Biochemist: A phenylalanine following two prolines stands out at this site on the bacterial molybdopterin synthase sulfur carrier subunit.

The target sequence is: MITIKYFASLKSIAEKEEDSLDIENPISIDQLSDIISKTAPKMGAVIREKKVMISVNQEMASADTIIRDGDEVAFLPPFSGGSI

The starting nanobody is: EVQLVESGGGLVQPGGSLRLSCAASGFTISDYDVGWFRQAPGQEREFVALISSLDDSTDYSDSAKGRFTISRDNAKNTVYLQMNSLKPEDTGVYFCAAALLDVEDPLEDPKDYWGQGTQVTVSS

In silico complex, binder last:
């Protein structure tokens, strides 16, 4: 199970502050955006368009980041250099 | 002209406190999500604290929870970071940033502004 947190104004876009997701295998950020799109299509879209900052276990994620069972994923507003 | 200016940094002993200020000019800071970030030499920039434009809710990194408080004074167009129980690992340059993602059309290009940073040094 992974934990998903939506920070600040992203709570309104996702219409929730927190969620959890069961995964069988590690997933990419693109695969996570596909899953999120099923219940929050606007949130899925901003993830794909790279309009949000993403952290995994409180470390900034990159396009190559892999999300594993037990990870905490946070979505933050789009500060410049958001993949630091 | 749009500007964010941080102040309040300095040298402090472990266990001490500092209050950082982030003053905005040229725009209304309460319309933006505002965050504090920090960067130690040779390290990546790290999220510290965030305050929401929509409902003033706050979010903190694990390292900041229980020690730091972000707040906003709309009359002064300023966001603050109260830092208590400071540790040597809190040493770094602290940046204020403001970001706007249009909630009604989140696919439009976002706007963001950054301050130049204020140095915080926690040393015995």

How do they meet?

Structural biologist: That residue, F79, lies against the binder's framework and CDR3. Numbering is sequential along each chain, not an antibody scheme. All structures and binding effects here are predictions, and experiments might disagree.

Biochemist: The first step substitutes L54H, S57T and A97S in the binder. What happens?

Structural biologist: The original residues touch target S9, K11 and F79, respectively. The modelled interaction is essentially unchanged. S97 still meets F79, while H54 and T57 only graze the target, suggesting that S57's hydrogen bond to K11 is dispensable. The starting design stays.

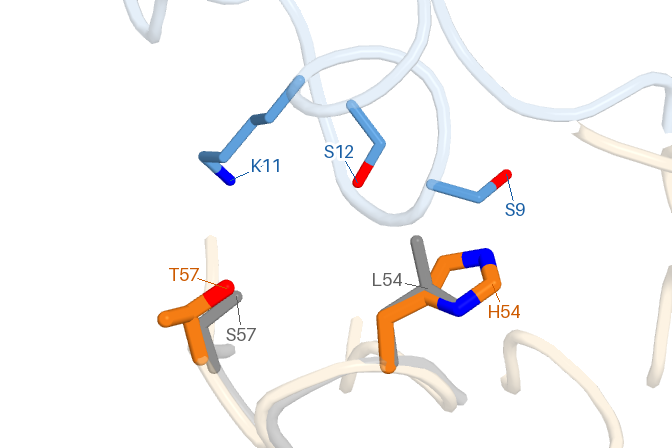
L54H and S57T beside target S9, K11 and S12, with old side chains gray, new ones orange and target residues blue. These views use one predicted model apiece and draw its polar contacts as dashes; the description keeps to bonds found in a majority of the models.

Biochemist: What about D33I, S57Y and L101I?

Structural biologist: D33 hydrogen-bonds to target S9, S57 to K11, and L101 rests against I13 and P78. The predicted interaction weakens, with no reliable pose. Losing the aspartate's hydrogen bonds may contribute.

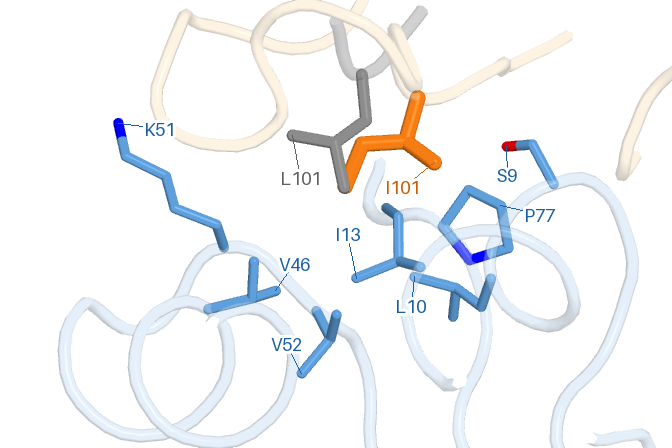
L101I near target L10, I13 and P77.

Biochemist: And L50D, S52M and L101M?

Structural biologist: L50 contacts target F7 and F79, S52 meets A8, and L101 meets I13 and P78. Modelled binding gets weaker. Both methionines add contacts, but D50 hardly reaches the target. A carboxylate probably suits this aromatic patch poorly.

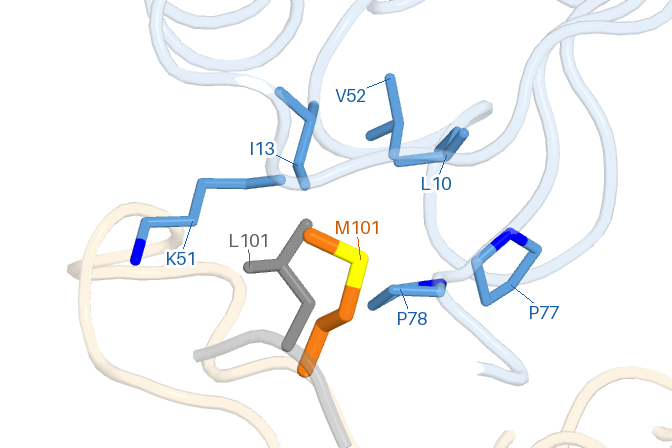
L101M among target L10, I13, P77 and P78.

Biochemist: Does V103L alone matter?

Structural biologist: V103, in CDR3, skims target S9, S12 and I13. Computed strength stays about level, so valine remains. Leucine settles against S12 and I13, but losses elsewhere, including binder D62's hydrogen bond to target Q58, may offset that.

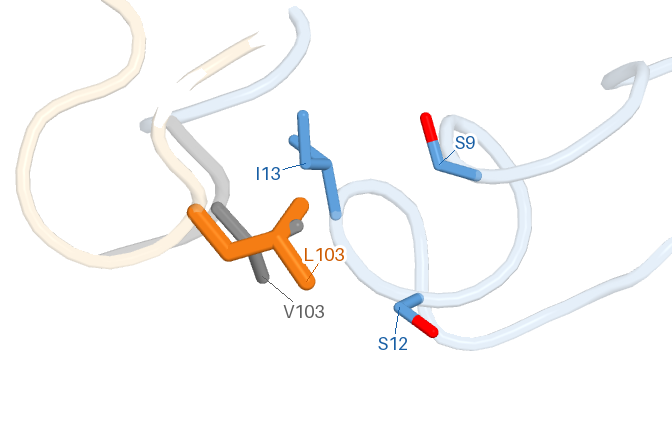
V103L beside target S9, S12 and I13.

Biochemist: What follows from D33G, G35R and A97I?

Structural biologist: D33 bonds to target S9, while G35 brushes F79 and A97 sits against it. The modelled interaction becomes far weaker. No dependable pose emerges; larger residues may crowd F79 while glycine gives up the aspartate's bonds.

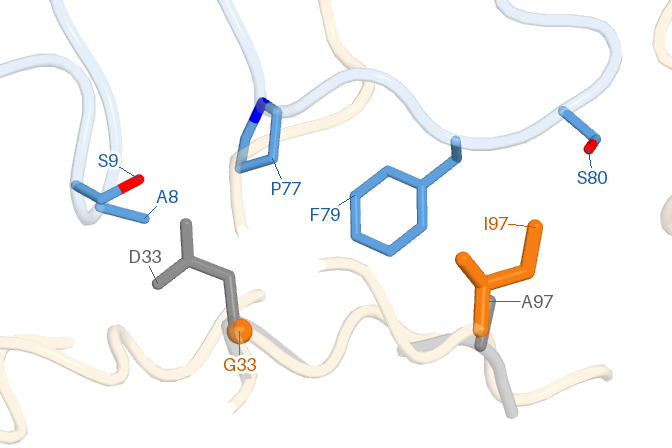
D33G and A97I overlaid on the earlier pose, near target S9 and F79.

Biochemist: How about D33L, D59L and E108P?

Structural biologist: D33 bonds to target S9, D59 forms a salt bridge with K11, and E108's backbone bonds to K51. Predicted binding weakens, leaving the placement uncertain. Removing both aspartates' polar contacts is a plausible cause.

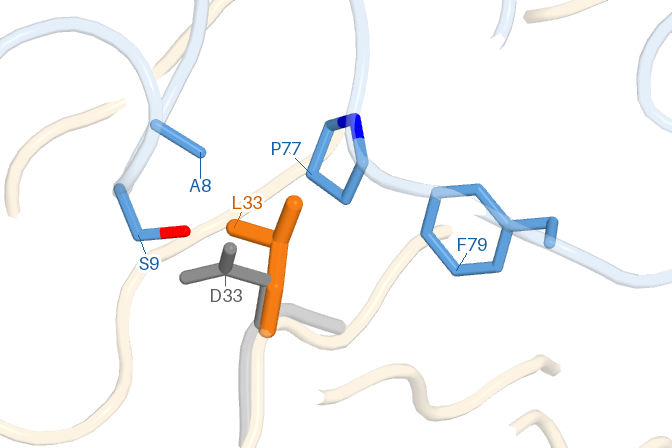
D33L overlaid on the earlier pose, near target A8, S9 and P77.

Biochemist: And S52Q, D59V and A97P?

Structural biologist: S52 touches target A8, D59 pairs with K11, and A97 meets F79. The interaction is much weaker in the model, and its geometry is unresolved. Valine cannot form the salt bridge, and proline may distort the backbone.

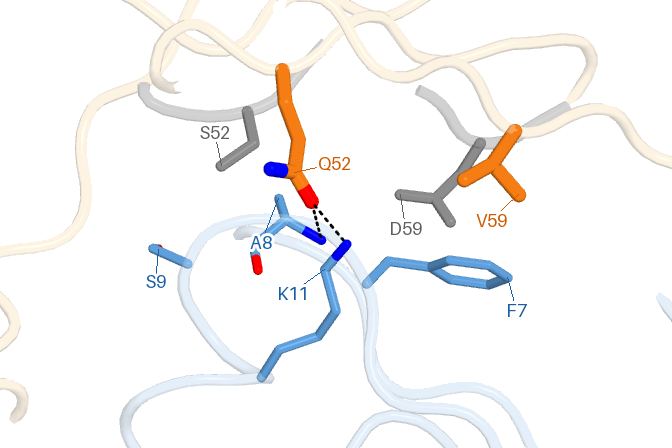
D59V and S52Q near target F7, A8 and K11.

Biochemist: What do S52Y, P106W and E108D do?

Structural biologist: The originals contact target A8, V46 and K51, respectively. The computed interaction gets weaker. Yet Y52 gains a hydrogen bond to target S12, and W106 spreads across I13, K42 and V46. Binder L54 and L107 lose some packing, but the contacts offer no clear explanation.

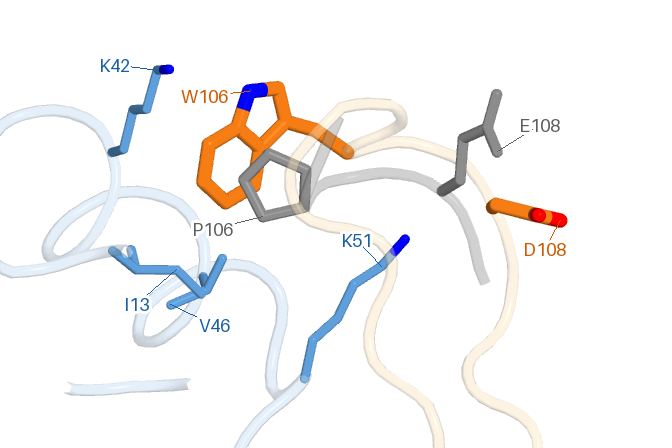
P106W and E108D near target I13, K42, V46 and K51.

Biochemist: What of D33Y, V34K and D59Y?

Structural biologist: The aspartates hold target S9 and K11, while V34 grazes F79. Modelled binding weakens sharply, without a trustworthy pose. Bulky tyrosines probably cannot reproduce the aspartates' compact polar contacts.

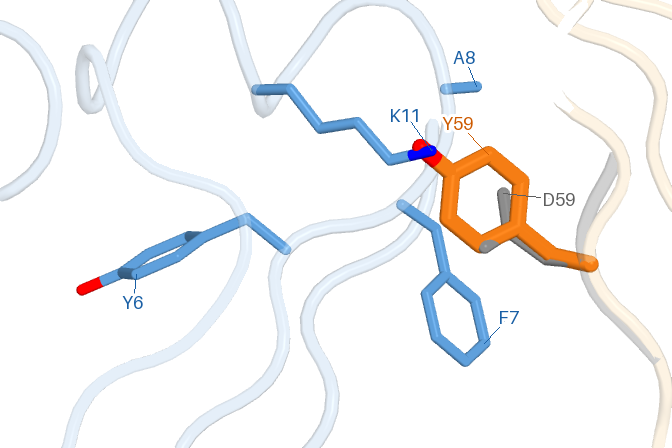
D59Y overlaid on the earlier pose, near target F7, A8 and K11.

Biochemist: And L50R, L54F and S57G, all in CDR2?

Structural biologist: L50 lies against target F7 and F79, L54 meets S9, and S57 bonds to K11. A far weaker interaction is predicted. The arrangement is uncertain, but charge at position 50 is again a suspect.

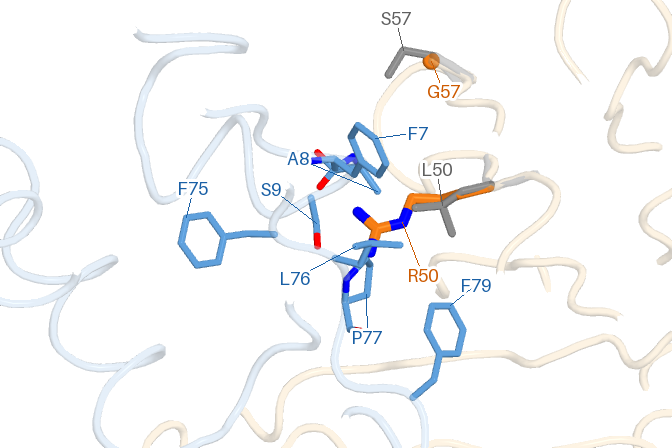
L50R and S57G overlaid on the earlier pose, near target F7, L76 and F79.

Biochemist: What does L54V do alone?

Structural biologist: L54 touches target S9. The modelled interaction gets stronger, making this the best design so far. Valine contacts both S9 and S12, so its shorter, branched side chain may fit this helix more comfortably.

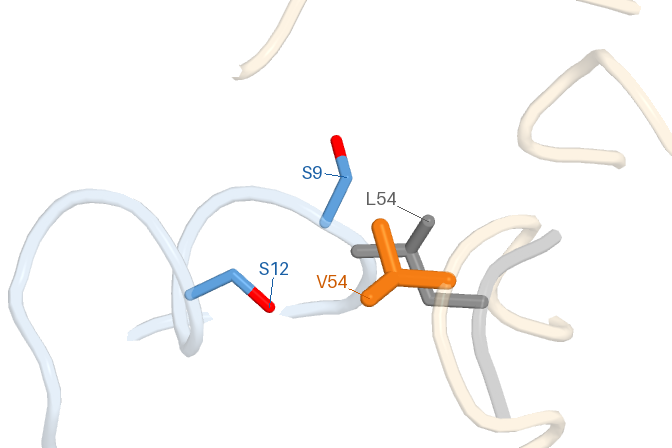
L54V beside target S9 and S12.

Biochemist: With V54 carried forward, what about L101I?

Structural biologist: L101 contacts target I13 and P78. Predicted strength hardly moves, and leucine stays. Isoleucine keeps I13 and exchanges P78 for L10, apparently an even hydrophobic trade.

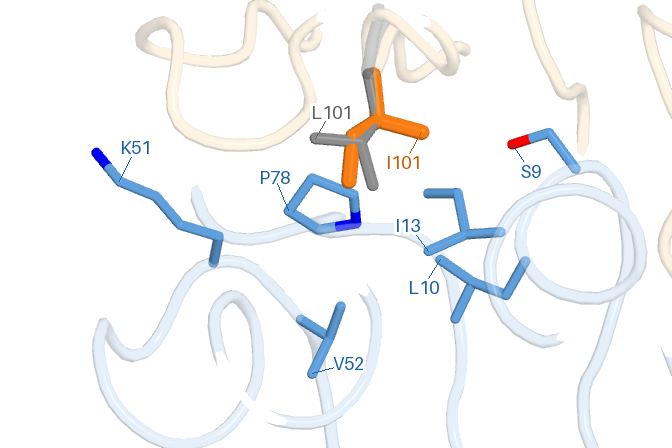
L101I near target L10, I13 and P78.

Biochemist: And D59M?

Structural biologist: D59 rests on target F7, hydrogen-bonds to A8's backbone and pairs with K11. The modelled interaction becomes much weaker, with no convincing pose. This step isolates the aspartate's importance, probably because methionine replaces neither its charge nor its hydrogen bonding.

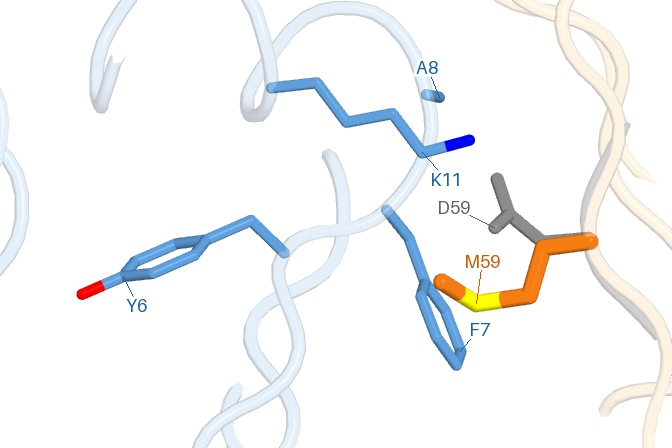
D59M overlaid on the earlier pose, near target F7, A8 and K11.

Biochemist: How do A99V, V103L and D112L fare in CDR3?

Structural biologist: A99 touches target P78 and F79, V103 meets I13, and D112 hydrogen-bonds to S80. Computed binding strengthens, and all three are kept. V99 adds target P77, L103 stays on I13, and L112 trades the S80 bonds for contact with F79. Better hydrophobic coverage there may explain it, though no single substitution can take credit.

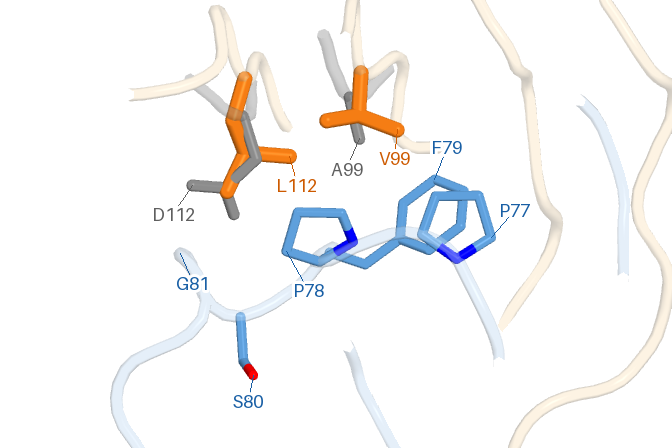
D112L and A99V around target P77, P78, F79 and S80.

Biochemist: From there, what about G35V, D59F and P106Y?

Structural biologist: G35 skims target F79, D59 pairs with K11, and P106 meets I13, K42 and V46. The predicted interaction weakens greatly, and no pose is credible. Losing D59 could suffice, judging by D59M.

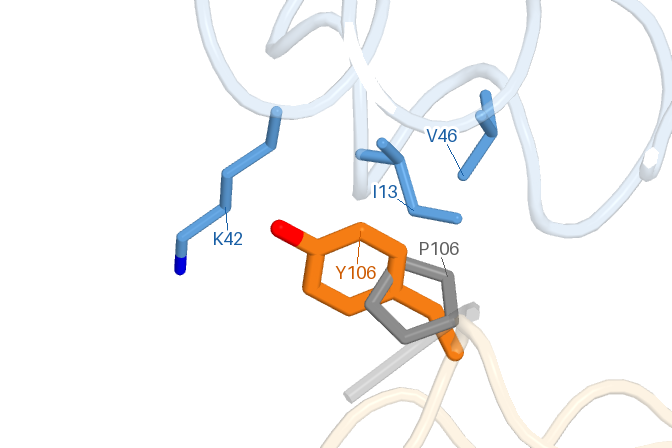
P106Y near target I13, K42 and V46.

Biochemist: And S52I, A98L and P106G?

Structural biologist: S52 contacts target A8, A98 brushes F79, and P106 covers I13, K42 and V46. Binding is far weaker in the model. The binder shifts: L98 reaches target S80 and I84, I52 and G106 lack lasting contacts, and binder D33 loses its bonds to S9. Glycine may loosen a loop that proline braced.

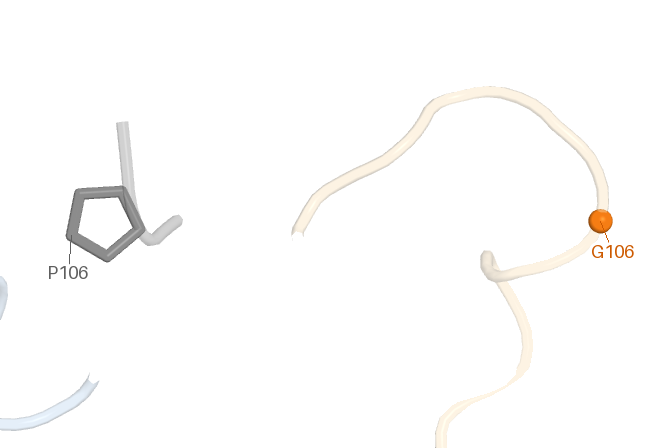
P106G with the old binder overlaid on the new pose and no target residue close enough to draw.

Biochemist: What happens with G35M, L103T and P106F?

Structural biologist: G35 grazes target F79, L103 touches I13, and P106 spans I13, K42 and V46. The computed interaction gets much weaker. T103 and F106 keep those partners and M35 presses against F79, but binder F47 loses target F7 and L76, and L50 loses F79. Filling the space at position 35 may displace its neighbours.

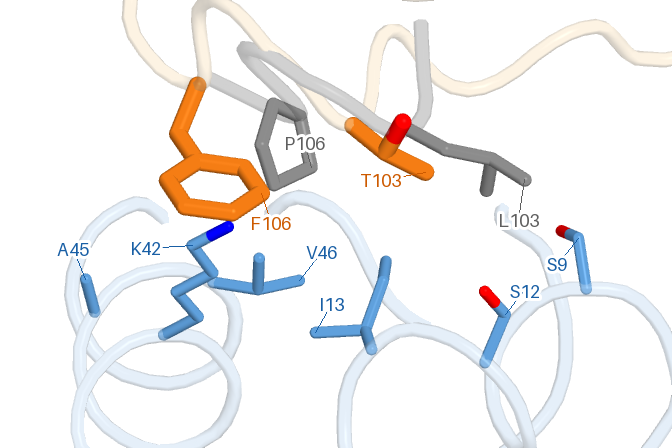
P106F and L103T near target I13, K42 and V46.

Biochemist: And D33T, L50I and D59W?

Structural biologist: D33 bonds to target S9, L50 meets F7 and F79, and D59 holds A8 and K11. Modelled binding weakens substantially. T33 and I50 both contact target F79, and W59 reaches F7, Q58, M60 and L76. That packing apparently cannot replace the aspartates' polar bonds.

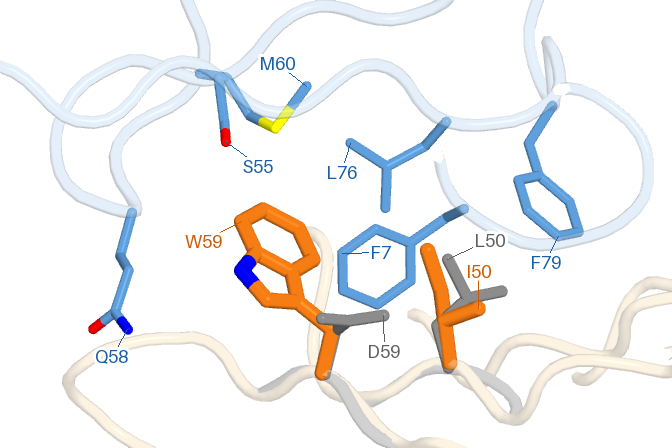
D59W and L50I near target F7, Q58, L76 and F79, with the old binder overlaid on the new pose.

Biochemist: What about T28D, S53G and E108A?

Structural biologist: S53 brushes target S9; the others have no persistent contact at this point. The predicted interaction gets stronger, and these substitutions are kept. None of the new residues steadily touches the target. Binder D55 no longer sits near like-charged target E17, which might help, but contacts with target K42 also disappear, so the cause is unclear.

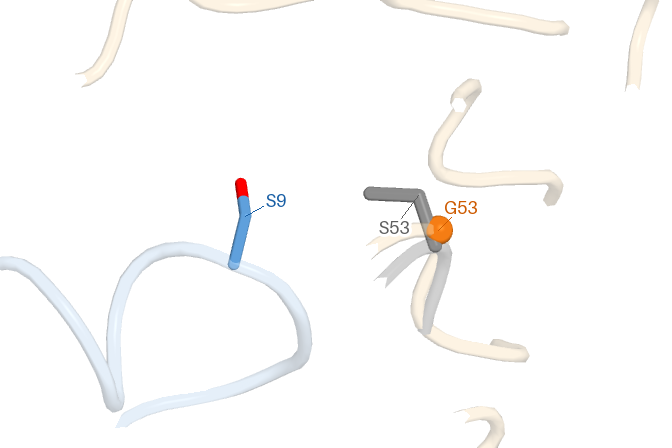
S53G near target S9.

Biochemist: Which design is best overall?

Structural biologist: The one carrying T28D, S53G, L54V, A99V, V103L, E108A and D112L. Its modelled interaction is far stronger than at the start, with a confidently predicted interface.

Its sequence is: EVQLVESGGGLVQPGGSLRLSCAASGFDISDYDVGWFRQAPGQEREFVALISGVDDSTDYSDSAKGRFTISRDNAKNTVYLQMNSLKPEDTGVYFCAAVLLDLEDPLADPKLYWGQGTQVTVSS

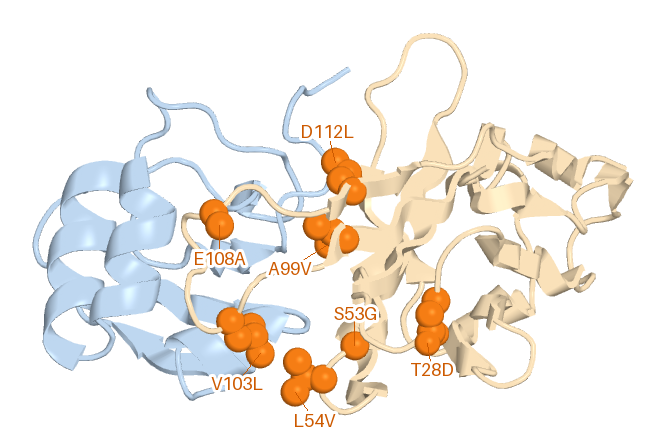
The final complex, with the target pale blue, the binder pale orange and side chains differing from the start as orange spheres.

Biochemist: So what does this target want?

Structural biologist: The predictions favor a hydrophobic centre with polar anchors. Keep binder D59 for target K11 and the A8 backbone. Keep D33 for target S9 too, although it only changes alongside other residues.

Binder F47 and L50 cover target F7, while F37, A97, V99, L112 and W114 surround target F79. Compact valine suits position 54, and aliphatic residues suit 101 and 103. Binder P106 and L107 cover target V46, and D109 pairs with target K51, though 107 and 109 go untested.

Avoid trading the anchoring aspartates for hydrophobic bulk. More tentatively, since the evidence comes from combined substitutions, the predictions disfavor charge at 50, larger residues at 35 or 52, and replacing P106.